Target, dihydrofolate reductase (DHFR) from bacteria: MKKITLVVAMSDNGMIGQDNRLLWHLPNDLKHFKALTINKPVIMGRKTYESIGKPLPNRQNIILTKARYLQVPGCEVVHSVNEALDVSQEAPEVMVIGGGEIYRLFMPLITTMHITYVHTQISGDVSFPEFDKSKWQEVVRENYQKDEKHLYNYSFVTYTRR
Starting binder, a 78-residue helical minibinder: GLNEKEKYVLYMLANSFFLAAVMYGKEDLSDEEIRKEVKKFIKEYLEEFSYYKPYVKDVKLYYELVFRLYKVYLYFYN

Predicted structure:
Amino acid sequence: MKKITLVVAMSDNGMIGQDNRLLWHLPNDLKHFKALTINKPVIMGRKTYESIGKPLPNRQNIILTKARYLQVPGCEVVHSVNEALDVSQEAPEVMVIGGGEIYRLFMPLITTMHITYVHTQISGDVSFPEFDKSKWQEVVRENYQKDEKHLYNYSFVTYTRR
Amino acid sequence: GLNEKEKYVLYMLANSFFLAAVMYGKEDLSDEEIRKEVKKFIKEYLEEFSYYKPYVKDVKLYYELVFRLYKVYLYFYN
């Protein structure tokens, strides 16, 4: 059975970003993201791809979009959840990396979530979909304090679906 | 200065360049190599996402500003 895993960084009030704007600079979160996703297919929306600007190396890059004739060198462009899973069918795990609409589309299929909580409250216009925490078991929590390179306290948390 | 949309595009380019540099293992380049990579990245990005071109009226200014933002981001990343 294919494992479908979600990766996201959010504020304590659930904000995941304003399109193409970095809400915070957390070097260790970027390293964490790289470690979680390397050598695995990544599924993203068109706006998330625009914010990255190039295909992520050493990963199958899958863009899920309504734009029917879009071609992006280095990426596979698909138009449905089932199509995204079909083109990545050889991989035992695929990583859903955003944005908000992509998270919503895949949420019914996700069995693992890697959430970075950035311990602040921010104003924003893109939020992570609400989820019922009683349906999820926290299996990892690593708490980190701010330092000279990190302006916020942050936690790496992993949930698995009960 | 830059208006709000021009600032949005600037930070988007700077953030995208930084992410790409880290993901492609290019953190250890010299300043001159970084400047070349910034110029190449911005040219290729605007070719692919041409609807942003009107907001990048002074492209040489963007080369310099993205380079400076990258150096700040890299300092905090390392």

DHFR regenerates tetrahydrofolate, which cells need to make nucleotides. All structures here were modelled, and every effect came from comparing how a structure prediction model rated the interfaces; nothing was measured.

The site on the target combined a greasy surface with a good deal of charge. One helix offered L22, P27, L30, K31, F33 and K34. A second offered Y49, E50, S51 and I52, and ran into a loop with G53, K54, P55, L56 and P57. D19 and H25 sat in a loop on one side, E148 and K149 in another.

In the starting model, helix 1 of the binder made most of the contacts. Its F18, L19, V22 and M23 lay against target L30, with M23 also reaching F33, K34, L56 and P57. Helix 2 placed Y45 and E48 by target E50 and Y49, and helix 4 brought Y73, F76 and Y77 to H25, K149 and the P27/L30/K31 patch. Each variant below was built on the running best at that point.

## Variant 1: Y77T

Y77, near the end of binder helix 4, lay against target P27, L30 and K31, and its backbone hydrogen-bonded to K31. Adding Y77T to the binder should make binding much weaker, so the running best stayed as it was. The model could no longer place residue 77 with confidence. Threonine keeps a hydroxyl but loses the aromatic ring, and that lost surface is the likely reason.

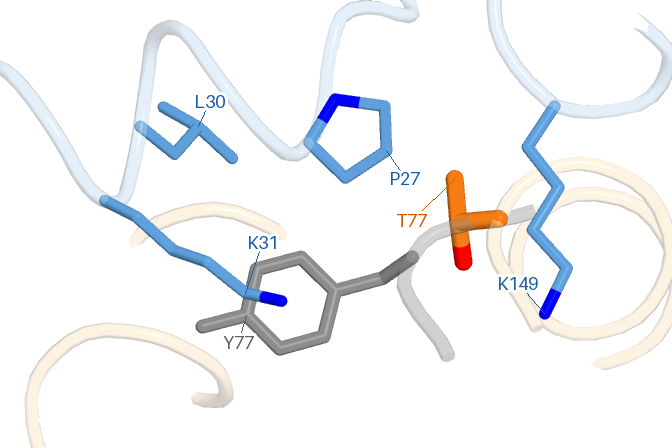
Y77T beside target P27, L30, K31 and K149, with the old side chain in gray, the new one in orange and the target's residues in blue. Only one of the repeated predictions is pictured each time, with dashes for its possible hydrogen bonds; only those that persist from model to model count as bonds in the text.

## Variant 2: Y77A

The same tyrosine was replaced again, this time by alanine, with the same contacts to P27, L30 and K31 at stake. Per the model, binding after Y77A moved sharply downward relative to the running best, and the substitution was dropped. Again no reliable placement emerged. Alanine has neither ring nor hydroxyl; since threonine did badly too, the missing aromatic bulk probably mattered most.

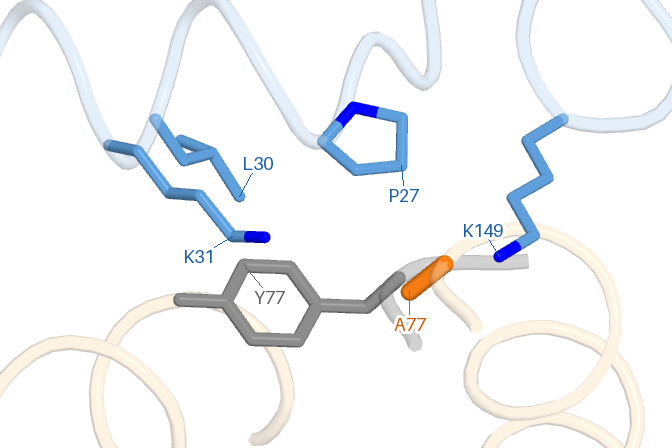
Y77A beside target P27, L30, K31 and K149.

## Variant 3: Y24R

Y24, at the end of binder helix 1, rested on target K54 and P57 while its side chain hydrogen-bonded to the backbone of P55. The Y24R change seems to hurt, with a large predicted loss, and it was not kept. The contacts at position 24 could not be modelled with confidence. Arginine lacks the ring and hydroxyl of tyrosine, and it would bring positive charge towards K54, which is already positive.

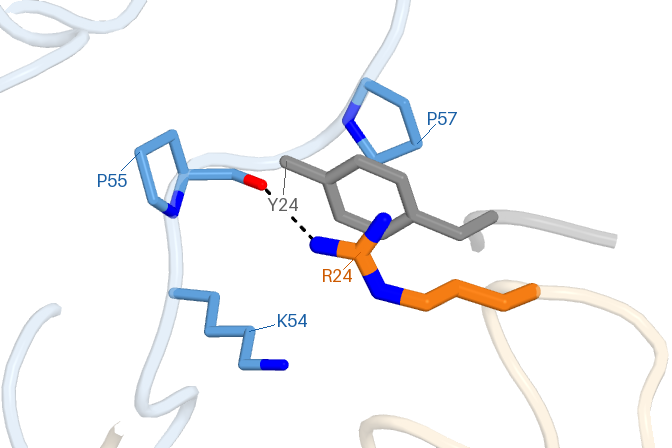
Y24R beside target K54, P55 and P57.

## Variant 4: G25D

G25 sat in the loop just after binder helix 1 and had no steady contact with the target. Against the target, G25D was predicted to make for a better binder, and it was carried forward as the new running best. The aspartate formed a salt bridge with target K34. A negative side chain facing a lysine is a natural match, and here it put an unused position to work.

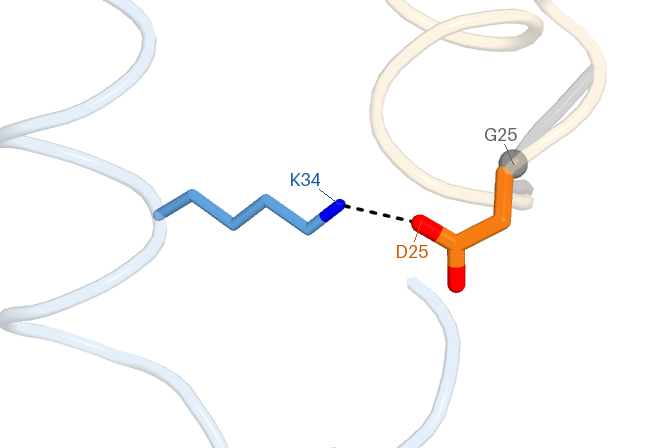
G25D beside target K34.

## Variant 5: N15M + S16M + M23W

All three positions lie on binder helix 1. N15 touched target L22, S16 hydrogen-bonded to the backbone of S51, and M23 nestled among L30, F33, K34, L56 and P57. The combination weakened predicted binding greatly, and the running best was unchanged. None of the three new side chains settled into a trustworthy position. Each is bulkier than the one it replaced, so crowding is a plausible cause, though the variant cannot show which substitution did the damage.

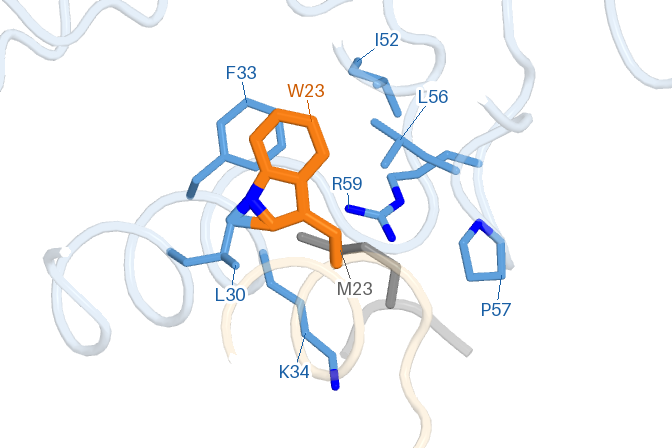
M23W beside target L30, F33, K34, I52, L56, P57 and R59.

## Variant 6: V22R + Y24I

V22 lay against target L30, and its backbone hydrogen-bonded to K34. Y24 still held K54, P57 and the backbone of P55. Adding V22R + Y24I to the binder should make binding far weaker, and neither was kept. The model gave no dependable contacts for either residue. V22R would put a positive charge near K34 and Y24I would remove an aromatic ring; either could be responsible, and the pair does not separate them.

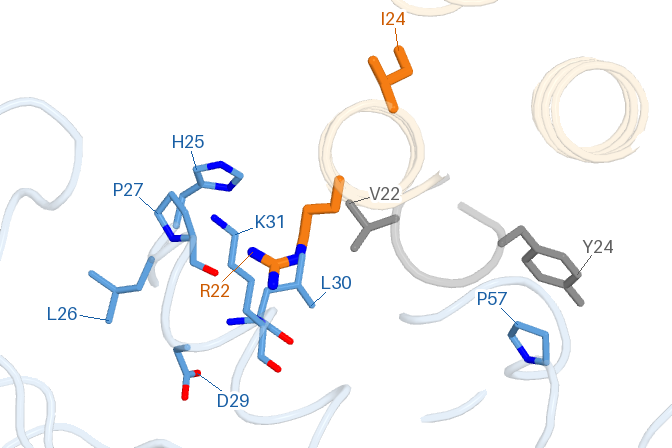
V22R + Y24I laid onto the earlier design's pose, beside target H25, L26, P27, D29, L30, K31 and P57.

## Variant 7: S16L + F18I

S16 made its hydrogen bond to the backbone of target S51, and F18, two residues along helix 1, lay on L30. Per the model, binding after S16L + F18I moved a long way downward relative to the running best, which stayed in place. Neither new side chain had a confident placement. Leucine is much larger than serine, and isoleucine gives up the ring of phenylalanine, so both may have contributed.

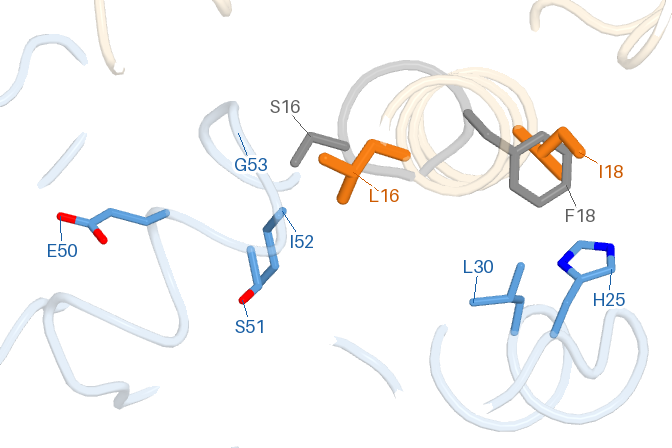
S16L + F18I beside target H25, L30, E50, S51, I52 and G53.

## Variant 8: M12R + E48Q + F76Y

M12, on binder helix 1, only grazed target N20. E48, on helix 2, touched Y49 and hydrogen-bonded to it, while F76, on helix 4, lay against K149. The M12R + E48Q + F76Y change seems to help, by a plain predicted margin, and all three substitutions were carried forward. R12 formed salt bridges with target D19 and E50 and rested on S51. Q48 kept its contacts with Y49 and added a hydrogen bond to the backbone of G53, and Y76 stayed on K149. Arginine's charge suits the two acidic residues, but the gain belongs to the set.

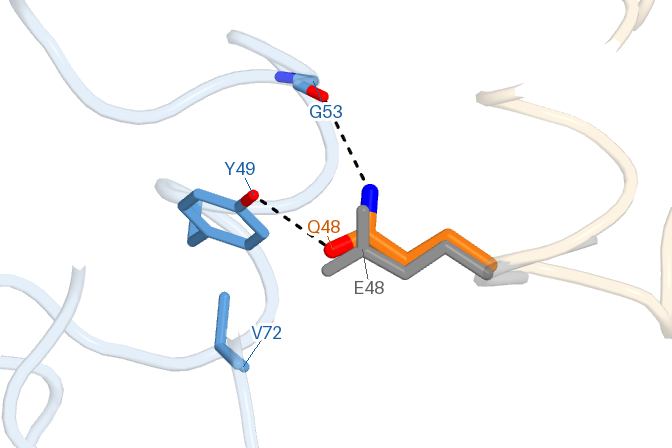
E48Q beside target Y49, G53 and V72.

## Variant 9: Y8M + S16A

Y8, early in helix 1, hydrogen-bonded to target D19, and S16 still bonded to the backbone of S51. Against the target, Y8M + S16A was predicted to make for a better binder, and both substitutions joined the running best. That happened although both hydrogen bonds went, along with R12's contact with S51. M8 had no steady contact, while A16 now touched I52. Small, nonpolar alanine may suit that spot, but the contacts do not fully explain the gain, and the two substitutions were not separated.

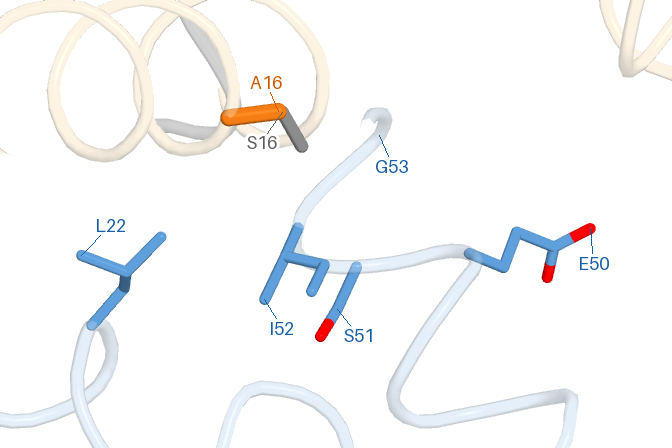
S16A beside target L22, E50, S51, I52 and G53.

## Variant 10: A20N + P54K + N78Q

A20, on helix 1, touched target K54. P54, on helix 3, had no steady contact, and the backbone of N78, at the binder's last residue, hydrogen-bonded to K149. A20N + P54K + N78Q had no predicted effect on binding, so the running best stood. N20 kept K54 and hydrogen-bonded to the backbone of I52. Against that, the N78 bond disappeared, F18 and Y77 came away from L30, and Y77 lost its backbone bond to K31. The gain and losses may have cancelled out.

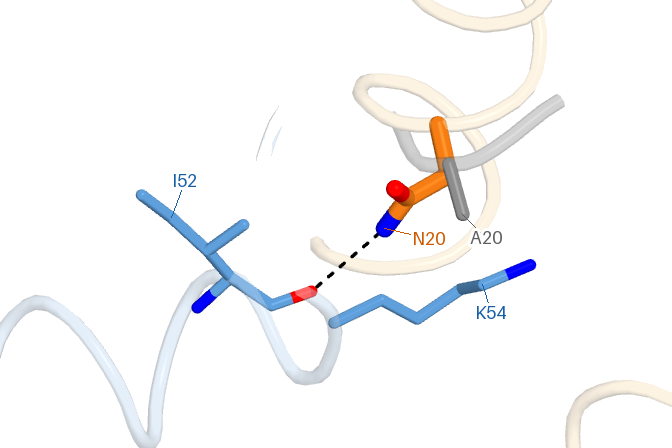
A20N beside target I52 and K54.

## Variant 11: A20N + N78Q

This variant repeated two of those substitutions without P54K, at the positions facing K54 and K149. Adding A20N + N78Q to the binder should make binding no different, and neither was adopted. N20 again bonded to the backbone of I52 and kept K54. The bond at position 78 was lost, as were R12's salt bridge with D19, N15's contact with L22 and F18's with L30. Once more, a new polar contact probably only offset what went missing.

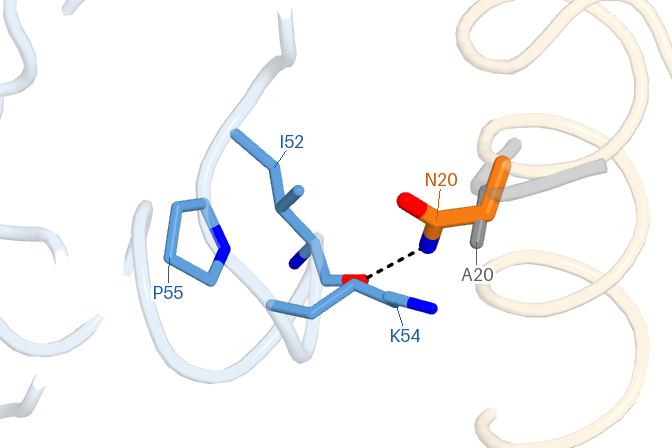
A20N beside target I52, K54 and P55.

## Variant 12: A20N

Here the asparagine was tested alone, in place of the alanine that touched K54. Per the model, binding after A20N moved neither up nor down relative to the running best, which was kept. The hydrogen bond to the backbone of I52 appeared again, and Y76 gained a contact with E148. F18, M23 and Y77 all lost their contact with L30. Asparagine's polar group found a partner, apparently at some cost to the greasy contacts nearby.

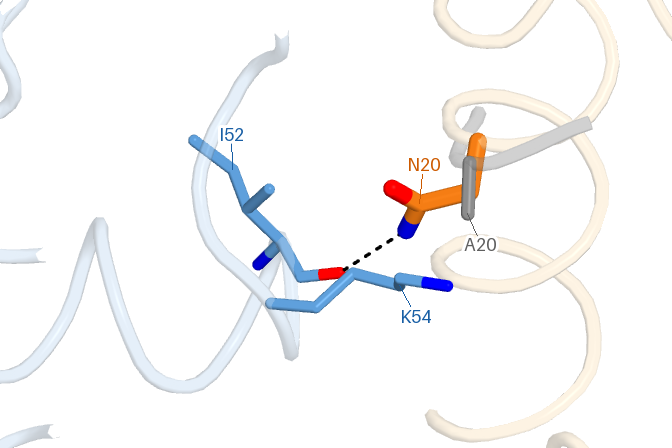
A20N beside target I52 and K54.

## Variant 13: L19I + V59I

L19, on helix 1, lay against target I52. V59, on helix 4, had no steady contact with the target. The L19I + V59I change seems to do nothing to predicted binding, and it was not carried forward. I19 made only slight contact with S51 and I52, and I59 made none. Both swaps exchange one nonpolar side chain for a similar one, which fits the flat result.

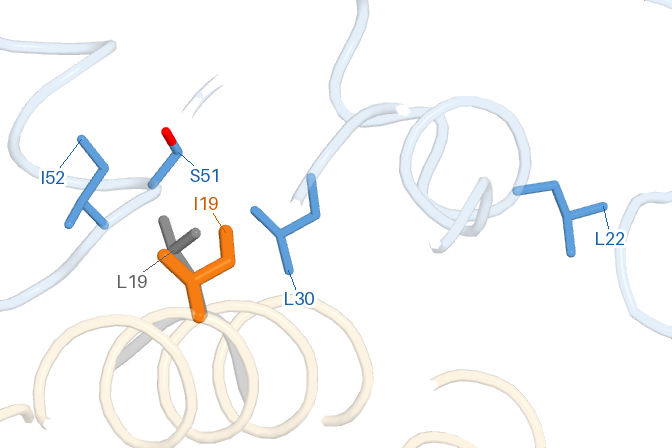
L19I beside target L22, L30, S51 and I52.

## Variant 14: A20N + E37R + V59I

A20N and V59I returned, joined by E37R on helix 2, where the glutamate had no steady contact with the target. Against the target, this combination was predicted to make for a worse binder, and the running best held. N20 kept K54 but now hydrogen-bonded to the backbone of P55, the partner Y24 had held. Y24 lost that bond and its contact with K54, and Y73 left H25. A20N alone had been neutral, as had V59I alongside L19I, so suspicion falls on E37R, though an effect of the combination remains possible.

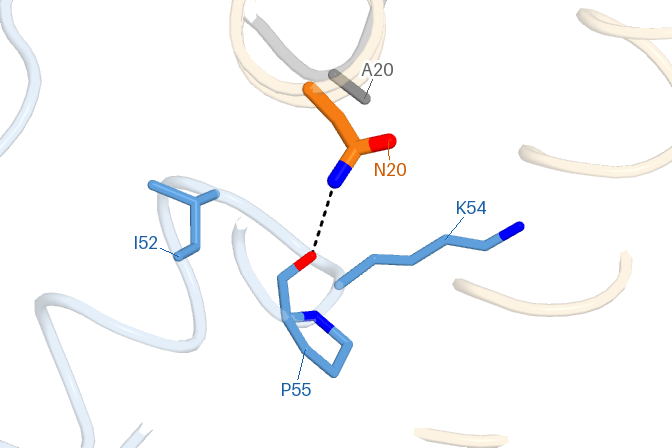
A20N beside target I52, K54 and P55.

## Variant 15: L19E + F41I + Y73E

L19 lay against target I52, F41, on helix 2, against K54, and Y73, on helix 4, against H25. L19E + F41I + Y73E weakened predicted binding severely, and none was kept. All three positions lost any confident placement. Two of the substitutions put a negative charge where a leucine or a tyrosine had made contact, a likely source of trouble, but the three cannot be told apart.

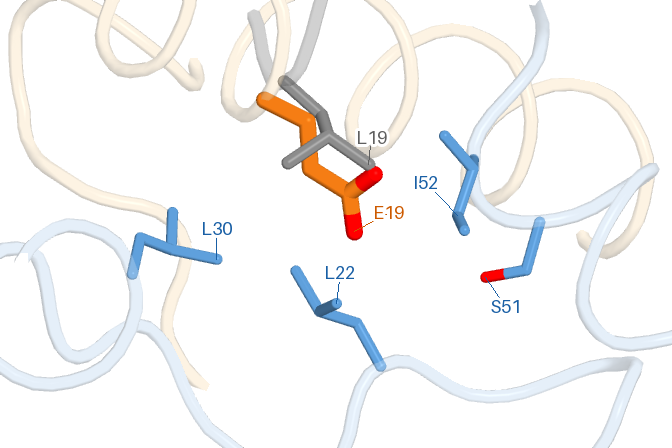
L19E beside target L22, L30, S51 and I52.

## Variant 16: E37R + N78Q

E37 had no steady contact with the target, and the backbone of N78 hydrogen-bonded to K149. Adding E37R + N78Q to the binder should make binding much weaker, and the running best was left alone. The listed contacts do not explain it: R37 still touched nothing, and Q78 kept the backbone bond to K149. N78Q had been neutral beside A20N, which again points towards E37R without proving it.

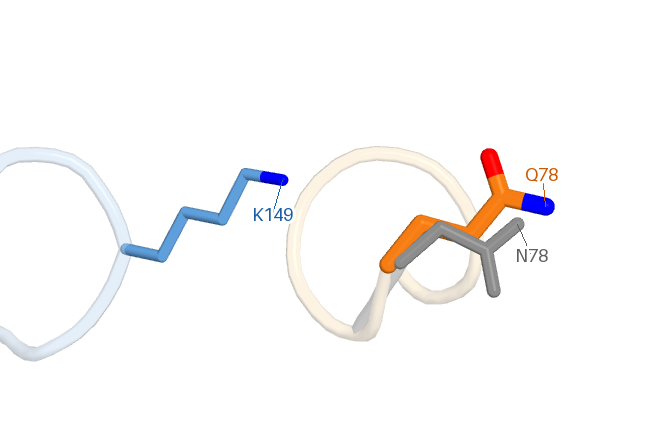
N78Q beside target K149.

## The final design

The overall best was the design reached with Y8M + S16A. It differs from the start by Y8M, M12R, S16A, G25D, E48Q and F76Y, and it was predicted to bind far better than the starting binder.

Final binder: GLNEKEKMVLYRLANAFFLAAVMYDKEDLSDEEIRKEVKKFIKEYLEQFSYYKPYVKDVKLYYELVFRLYKVYLYYYN

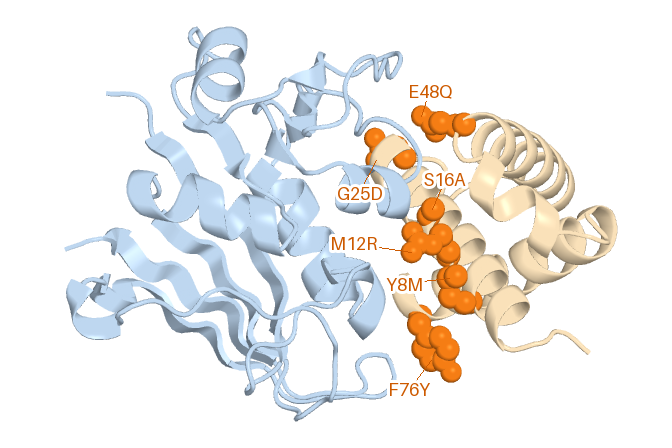
The whole final complex, with the target in pale blue, the binder in pale orange and the side chains that differ from the start as orange spheres.

## What this target wants from a binder

The predictions favor a largely nonpolar helix 1 against target L30, I52 and the K54–P57 loop, edged with well-placed charge. Y77 should stay aromatic, since both smaller replacements failed badly on their own. Y24 is best left as tyrosine: arginine alone was very costly, and isoleucine fared no better in a pair.

At position 16 the predictions favor a small side chain. Alanine came with a gain, while methionine and leucine came with large losses, though always with other substitutions present. Keeping V22, M23 and F18 is the cautious choice, because every variant that changed them fell far, again in combinations. L19 tolerated isoleucine, but a set containing glutamate there did very badly.

Charge pays where it meets its opposite. D25 facing K34 is the clearest case, as it was tested alone; R12 near D19 and E50 is promising but arrived with E48Q and F76Y. A20N shows that an extra hydrogen bond need not improve predicted binding if other contacts slip. Finally, E37R is best avoided even though position 37 never touched the target, because both variants that carried it were predicted to be worse.